Client: The target is a bacterial ParE-like toxin domain-containing protein: MISRTAERFRKLLADLPKETQRQAREAYAQFKKDPYYPGLHFKRVHSKRPIYAVRISREYRALGIQQDSEIIWFWVGSHTDYDNILKQLRHA

My starting nanobody, numbered sequentially along the chain, is: QLQLVESGGGLVQAGGSMRLSCAASGSLGGYFLGWHRQAPGKQRELVAAILFSSTYADDSVKGRFTISRDNTKNTVYLQMNSLKVEDTAVYYCARESLFNIDYAYWGQGTQVTVSS

Backbone model:
Amino acid sequence: MISRTAERFRKLLADLPKETQRQAREAYAQFKKDPYYPGLHFKRVHSKRPIYAVRISREYRALGIQQDSEIIWFWVGSHTDYDNILKQLRHA
Amino acid sequence: QLQLVESGGGLVQAGGSMRLSCAASGSLGGYFLGWHRQAPGKQRELVAAILFSSTYADDSVKGRFTISRDNTKNTVYLQMNSLKVEDTAVYYCARESLFNIDYAYWGQGTQVTVSS
Repeated sequence: MISRTAERFRKLLADLPKETQRQAREAYAQFKKDPYYPGLHFKRVHSKRPIYAVRISREYRALGIQQDSEIIWFWVGSHTDYDNILKQLRHA
Repeated sequence: QLQLVESGGGLVQAGGSMRLSCAASGSLGGYFLGWHRQAPGKQRELVAAILFSSTYADDSVKGRFTISRDNTKNTVYLQMNSLKVEDTAVYYCARESLFNIDYAYWGQGTQVTVSS
């Protein structure tokens, strides 16, 4: 599976704490080696659309969408915002 | 379909402040809301974006520009402080797809002109 990041994801990430940025780079490298590494908590989070989540840290999450043979990471942010996004997606 | 209408632009002296507004005809919930700008002879660039409490501001405007939203009015704002001549551009509001900017809805734009 090819892994890519959207421009908006990279800009969101750049505004997070430096330690979170480092943790995200580590998670991305680990995802490229083995998406199913247990610490990533890589899972599908929407029943209709191929939207997936990974854990960056206790407080931060990332979201991606699968298209064909690749996944595109489109958002990164707080666990609170992540919960709100999932709530919105379930109602959509 | 969804309509976005920008307002609040105009002429302002360098160092001044201005607030842009973008009123939407439909729901803004669950979407990235962005302000873009296009200076003469340049490509359109993202200035600031918001999704819930997650925000971004371009390095060129960080600390000077603040994006915010009012869900009760279906409106997004761009507060611009300490304006510089380099901020002169047409400013566009967008409701952006979570996944692909190619599916964004765009406003008509509002001109901001900063004079020295």

Consultant: Every structure and every verdict on binding here is computed, not measured.

Client: Binder G30 in CDR1 grazes target Q88, and S53 in CDR2 hydrogen-bonds to target D81. By your best estimate, does G30E with S53R strengthen, weaken or preserve binding?

Consultant: Weakens, by this estimate, so the start remains the reference, the best design so far, on which each step builds. No reliable pose emerges, but arginine may be too long to reproduce serine's close hydrogen bonding.

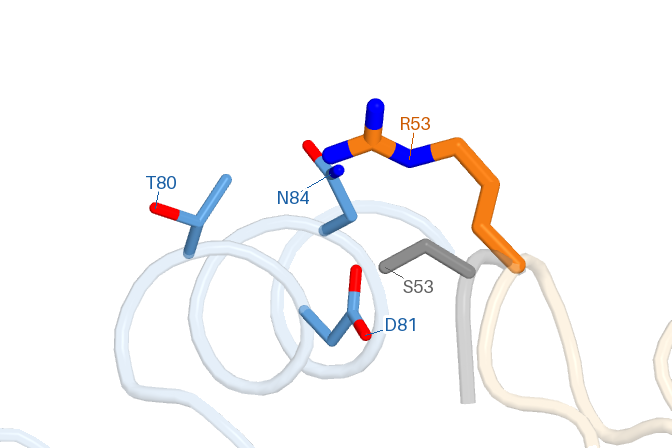
S53R near target T80, D81 and N84, with the old side chain gray, the new orange and target residues blue. Here and below, any dashes link polar atoms that lie close in one sampled model; the text follows the consensus of the predictions, so the two can differ.

Client: In CDR2, L51 rests on target W75 and I85, while T55 brushes target L12 and D15. Before I order L51E with T55I, does it hurt binding?

Consultant: Yes, predicted binding suffers. The new contacts are uncertain, though burying glutamate's charge against hydrophobic side chains is probably costly.

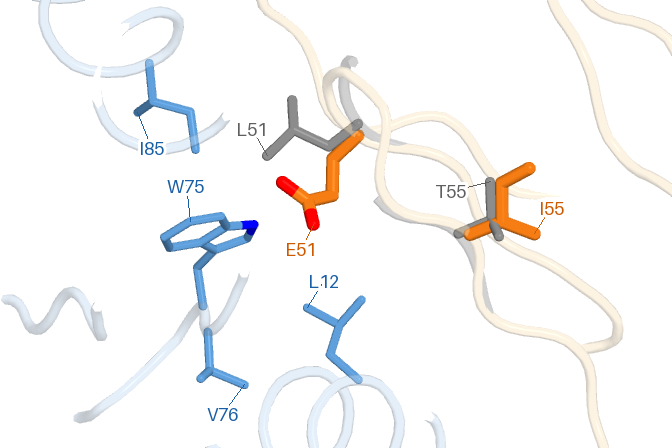
L51E and T55I on the earlier pose, near target L12, W75 and I85.

Client: Binder F32 contacts target R8, L12 and W75; F52 contacts target N84, I85 and Q88; E96 forms a salt bridge with target R8. Which way do F32Q, F52R and E96Q together shift affinity?

Consultant: Downward; predicted affinity drops sharply, and no pose is dependable. Removing two aromatic rings and a charge pair could explain it, but their shares are inseparable.

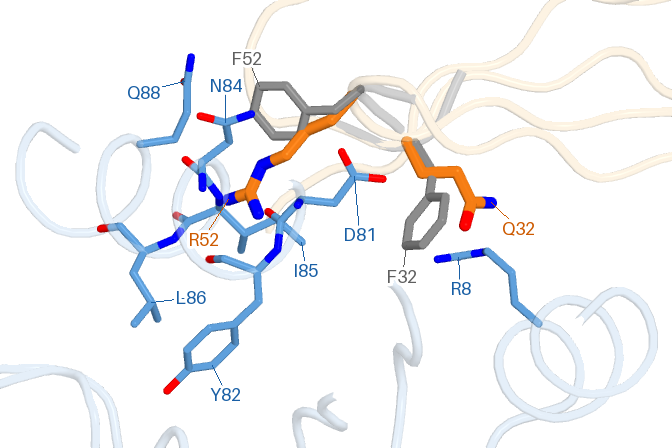
F52R and F32Q on the earlier pose, near target R8, N84, I85 and Q88.

Client: Is L51V with E96D tolerated, given the leucine's packing against target W75 and I85 and the glutamate's bridge to target R8?

Consultant: No, modelled affinity falls, and the geometry is unresolved. Both replacements keep their chemical character but are shorter, so reach may matter.

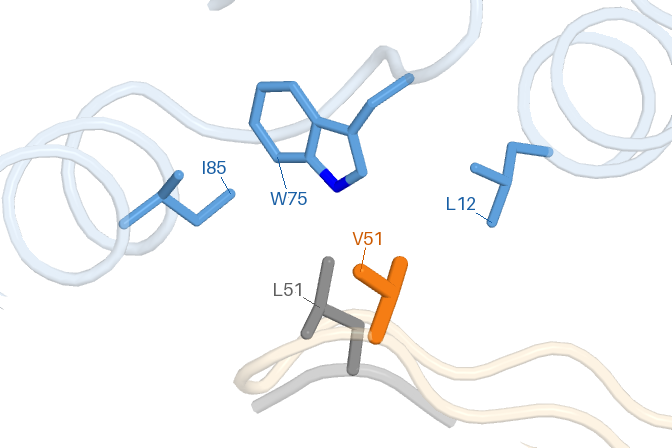
L51V beside target L12, W75 and I85.

Client: Binder G30 skims target Q88, and F52 lies against target N84, I85 and Q88. How does G30E with F52W alter the interaction?

Consultant: The computed interaction is diminished, with no trustworthy pose. Tryptophan might crowd that target helix, or the binder's loop may need glycine's flexibility.

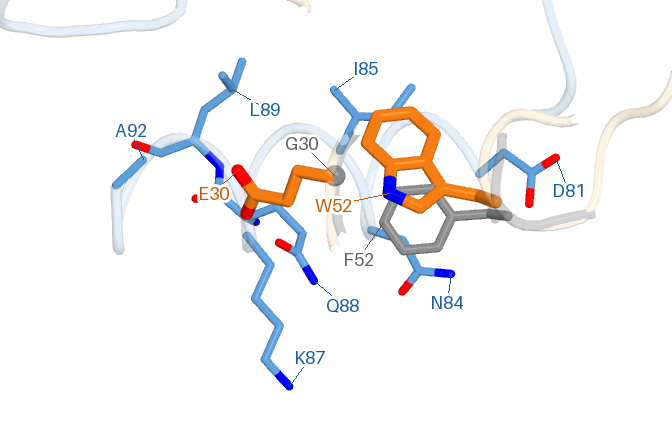
F52W and G30E on the earlier pose, near target N84, I85 and Q88.

Client: Binder F32 sits against target R8, L12 and W75, and F99 in CDR3 against target R49, I51, I65 and F74. Is F32R with F99Y predicted to strengthen or weaken binding?

Consultant: Predicted to weaken it greatly. The arrangement is unclear, but arginine could be repelled by target R8, and tyrosine brings a hydroxyl to a largely nonpolar patch.

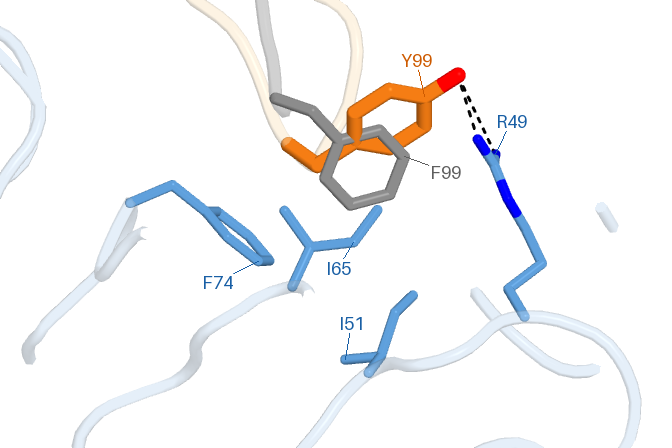
F99Y beside target R49, I51, I65 and F74.

Client: Binder F52 leans on target N84, I85 and Q88, and Y56 on target K11. What is your best estimate for F52D with Y56T?

Consultant: Binding weakens, by this estimate. I can't place the new side chains, but both offer less packing surface, and aspartate could be repelled by nearby target D81.

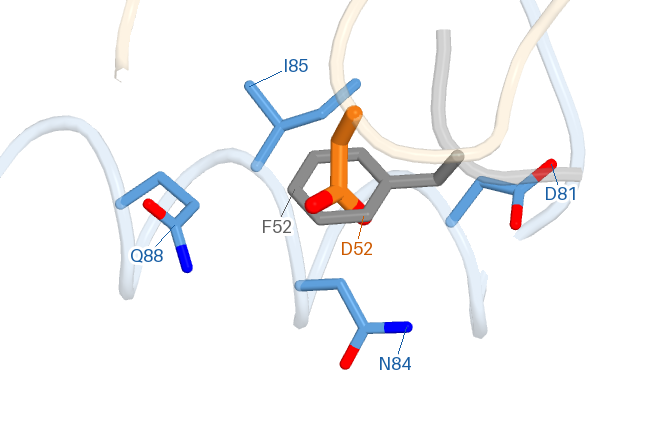
F52D near target D81, N84, I85 and Q88.

Client: Binder S53 hydrogen-bonds to target D81, Y56 touches target K11, and the S97 backbone hydrogen-bonds to target R8. Before S53A, Y56P and S97I go on the order sheet, does the combination hurt?

Consultant: Yes, binding is expected to suffer. Without a firm pose I can only infer why: alanine lacks serine's hydroxyl, while proline and branched isoleucine may distort their loops.

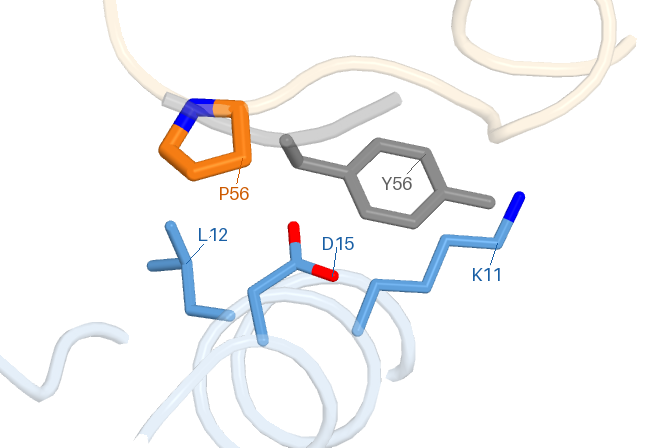
Y56P near target K11, L12 and D15.

Client: Binder G29 just reaches target Q88, S53 hydrogen-bonds to target D81, and L98 rests on target F74. Predict how G29Y, S53D and L98K together shift affinity.

Consultant: Downward; predicted affinity drops. The contacts are undetermined, but aspartate would face another negative charge, and lysine would bring charge to a hydrophobic contact.

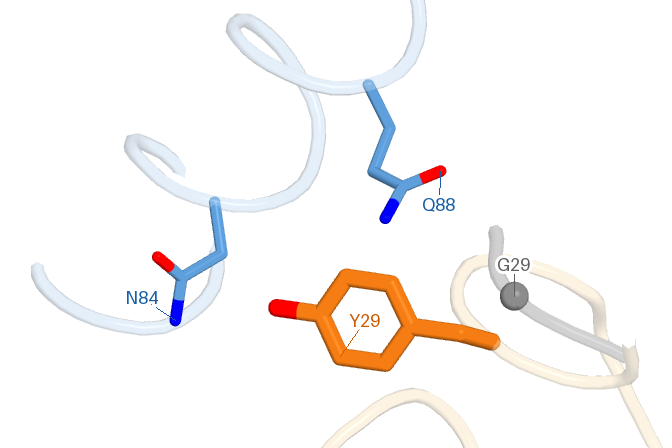
G29Y on the earlier pose, near target N84 and Q88.

Client: In CDR3, F99 covers target R49, I51, I65 and F74, while I101 grazes target R8. Is F99Q with I101W tolerated without loss of affinity?

Consultant: No, computed affinity declines, and no convincing pose appears. Polar glutamine probably fills that patch poorly, and tryptophan may be hard to accommodate.

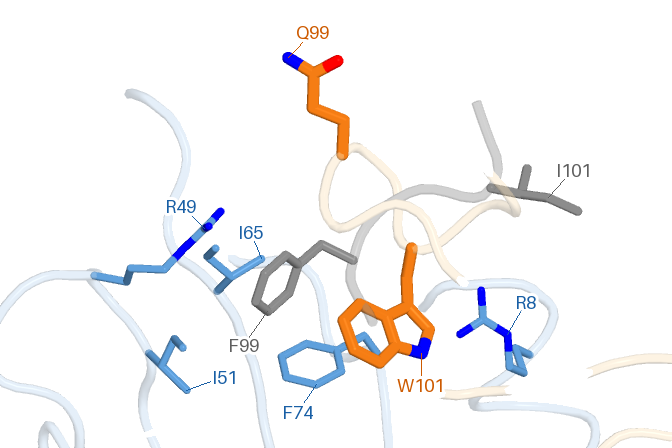
F99Q and I101W on the earlier pose, near target R8, R49, I65 and F74.

Client: Binder F52 meets target N84, I85 and Q88, and S97 hydrogen-bonds through its backbone to target R8. State how F52L with S97A alters the interaction.

Consultant: The modelled interaction is diminished, and its geometry is doubtful. Alanine could in principle keep a backbone bond, so I suspect the lost ring, though this step doesn't isolate it.

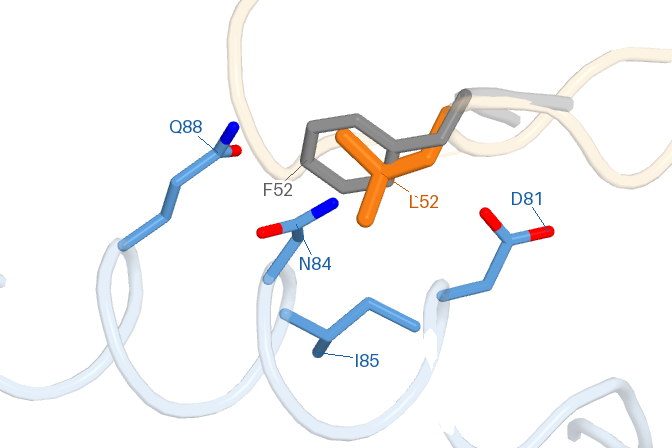
F52L near target D81, N84, I85 and Q88.

Client: Binder T55 lightly contacts target L12 and D15, and F99 lies on target R49, I51, I65 and F74. Is T55P with F99W predicted to strengthen or weaken binding?

Consultant: Predicted to weaken it. No pose is secure, but proline may strain CDR2, and tryptophan may be too large for phenylalanine's place.

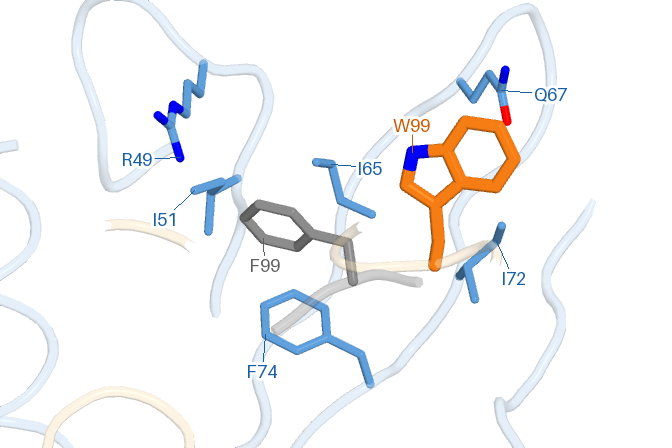
F99W among target R49, I51, I65, Q67, I72 and F74.

Client: Binder F32 touches target R8, L12 and W75, F99 occupies the patch around target I65 and F74, and I101 skims target R8. Could you estimate the effect of F32Y, F99L and I101F together?

Consultant: They weaken binding, by this estimate, with no reliable contacts to explain it. Leucine may cover less of the patch, but any of the three could contribute.

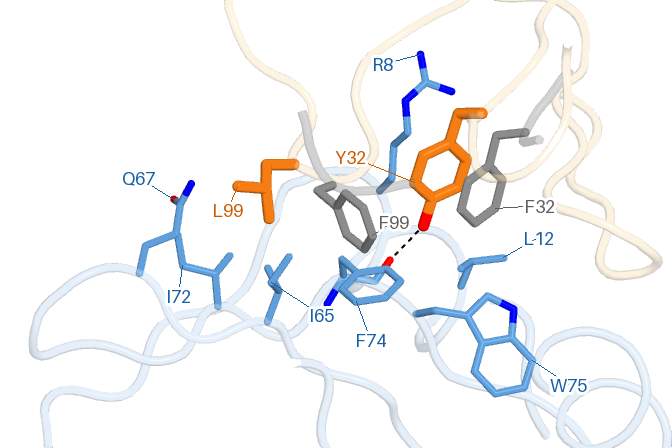
F32Y and F99L near target R8, L12, I65, F74 and W75.

Client: Binder G29 brushes target Q88, T55 brushes target L12 and D15, and F99 fills that same patch. Before I order G29S, T55P and F99W together, do they hurt binding?

Consultant: Yes, predicted binding suffers, and the pose is again unsettled. Adding serine fails to rescue the proline and tryptophan pair, which may cause the same strain or crowding.

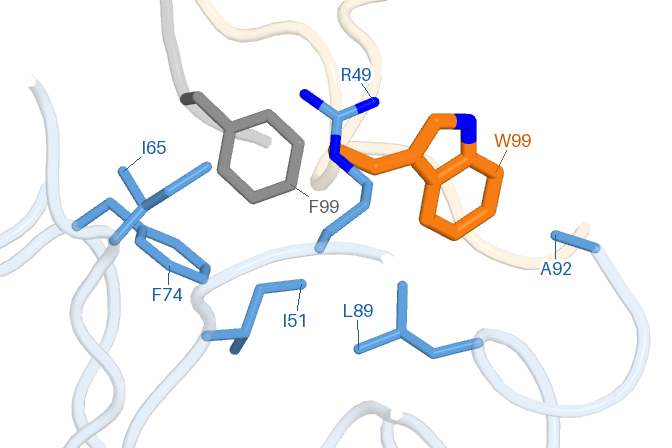
F99W on the earlier pose, near target R49, I51, I65 and F74.

Client: Binder F52 rests on target N84, I85 and Q88, and the A57 backbone hydrogen-bonds to target D15. In which direction does F52Y with A57T shift affinity?

Consultant: Neither; predicted affinity is about unchanged, so the start stays the reference. Y52 keeps the packing and adds hydrogen bonds to target Q88 and the backbone of target N84, while T57 makes no lasting contact. Gain and loss may cancel.

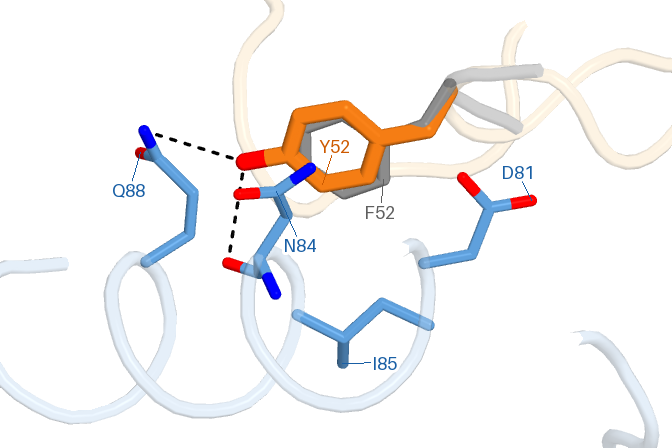
F52Y beside target D81, N84, I85 and Q88.

Client: With F52 on those same helix residues and I101 just reaching target R8, is F52Y with I101P tolerated?

Consultant: Yes, and computed affinity even improves, making this the new reference. Y52 lies against target I85, Q88 and L89, and P101 against target I72. Elsewhere, binder F32 gains contact with target F74, S53 gains a hydrogen bond to target N84, and S54 trades its hydrogen bonds to target D81 for one to target W75.

Proline may stiffen CDR3 in a useful shape while adding nonpolar contact. Neither replacement appears alone, however, so the credit belongs to the pair.

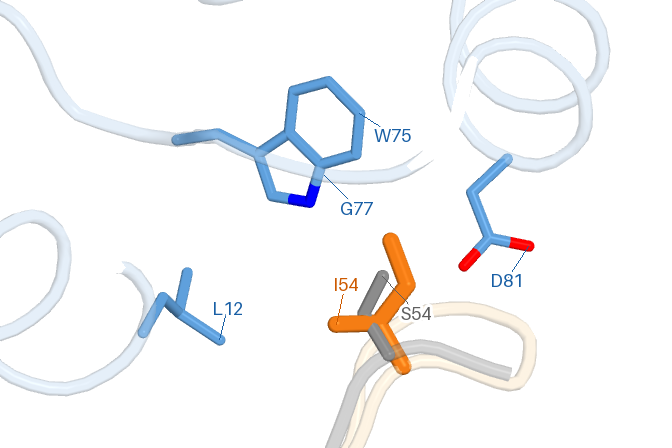
S54I on the earlier pose, near target L12, W75, G77 and D81.

Client: In that reference, binder F32 contacts target R8, L12, F74 and W75, S53 hydrogen-bonds to target D81 and N84, and Y56 touches target K11 and D15. Is adding F32Y, S53T and Y56M predicted to strengthen or weaken binding?

Consultant: One step belongs before the F52Y and I101P pair, and is compared with the start: S54I with F99D. There, binder S54 hydrogen-bonds to target D81 and F99 covers target R49, I51, I65 and F74. Replacing both diminishes the predicted interaction and leaves no dependable pose, perhaps because a hydroxyl is lost and a charge enters a mostly nonpolar patch. Neither is kept, so your question builds on F52Y and I101P alone.

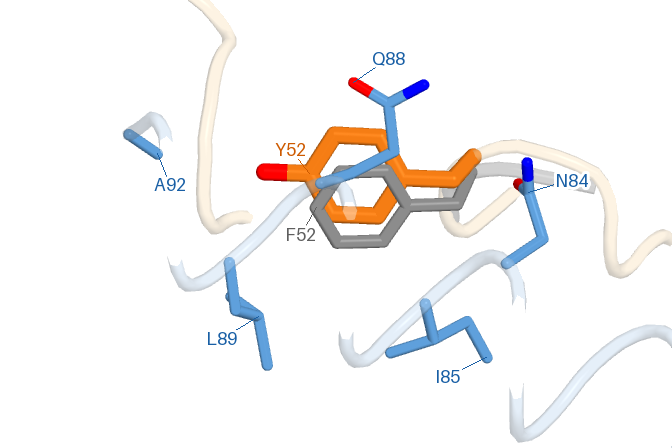
F52Y with the old binder laid onto the new pose, near target I85, Q88 and L89.

Client: And the prediction for adding F32Y, S53T and Y56M?

Consultant: They are predicted to strengthen binding, and all three join the reference. Y32 rests on target R8 and F74 and hydrogen-bonds to the latter's backbone. T53 keeps a hydrogen bond to target D81, and M56 spreads across target R8, K11 and L12. The binder's G30 backbone gains a hydrogen bond to target R49, and F99 reaches target Q67 and I72, while S54 loses its packing against target D81.

The tyrosine hydroxyl may satisfy an exposed backbone group, and flexible methionine may fit the helix well, but their effects aren't separated. F32Y also appears in an earlier variant with weaker predicted binding, so its surroundings probably matter.

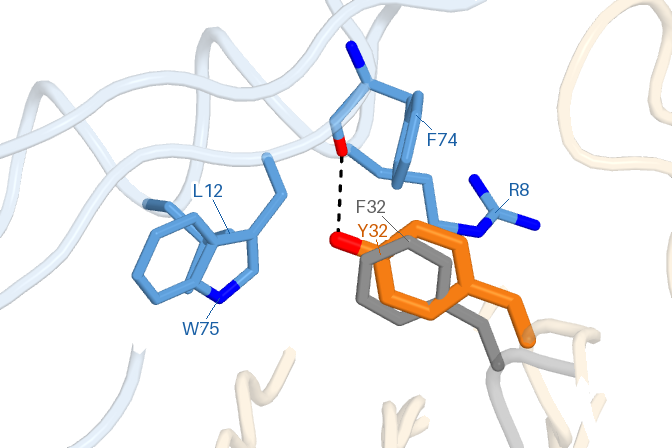
F32Y beside target R8, L12, F74 and W75.

Client: Which design is best overall?

Consultant: The one carrying F32Y, F52Y, S53T, Y56M and I101P. Its predicted binding is far better than the start's, with moderate confidence in the interface. Its sequence is: QLQLVESGGGLVQAGGSMRLSCAASGSLGGYYLGWHRQAPGKQRELVAAILYTSTMADDSVKGRFTISRDNTKNTVYLQMNSLKVEDTAVYYCARESLFNPDYAYWGQGTQVTVSS

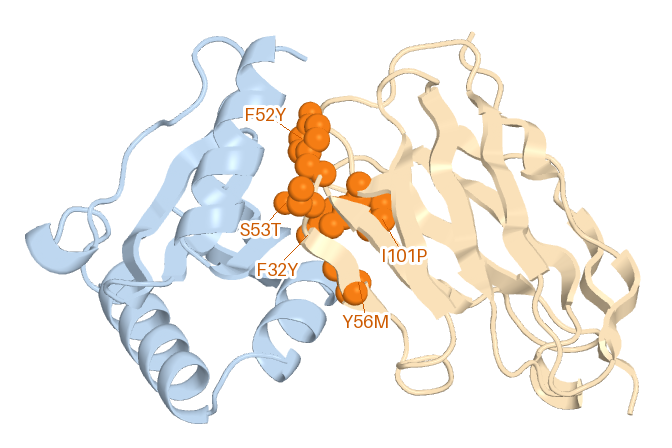
The final complex, target pale blue and binder pale orange, with side chains that differ from the start as orange spheres.

Client: What does this target want from a binder?

Consultant: The predictions favor hydrophobic coverage of the target's strands around I65, I72, F74 and W75, supplied by binder L51, L98, F99 and an aromatic residue at 32. They favor tyrosine at binder 52 against the helix bearing target I85, methionine at 56 against the helix bearing target L12, and proline at 101. Small hydroxyl side chains at binder 53 and 54 provide hydrogen bonds, while binder E96 and K62 pair with target R8 and D15.

They argue against charges at binder 32, 51, 52, 53, 98 and 99, shortening 51 and 96 together, and proline at 55 or 56. Every variant replacing F99 has weaker predicted binding. All these lessons come from combined replacements, so each single-position preference remains an inference.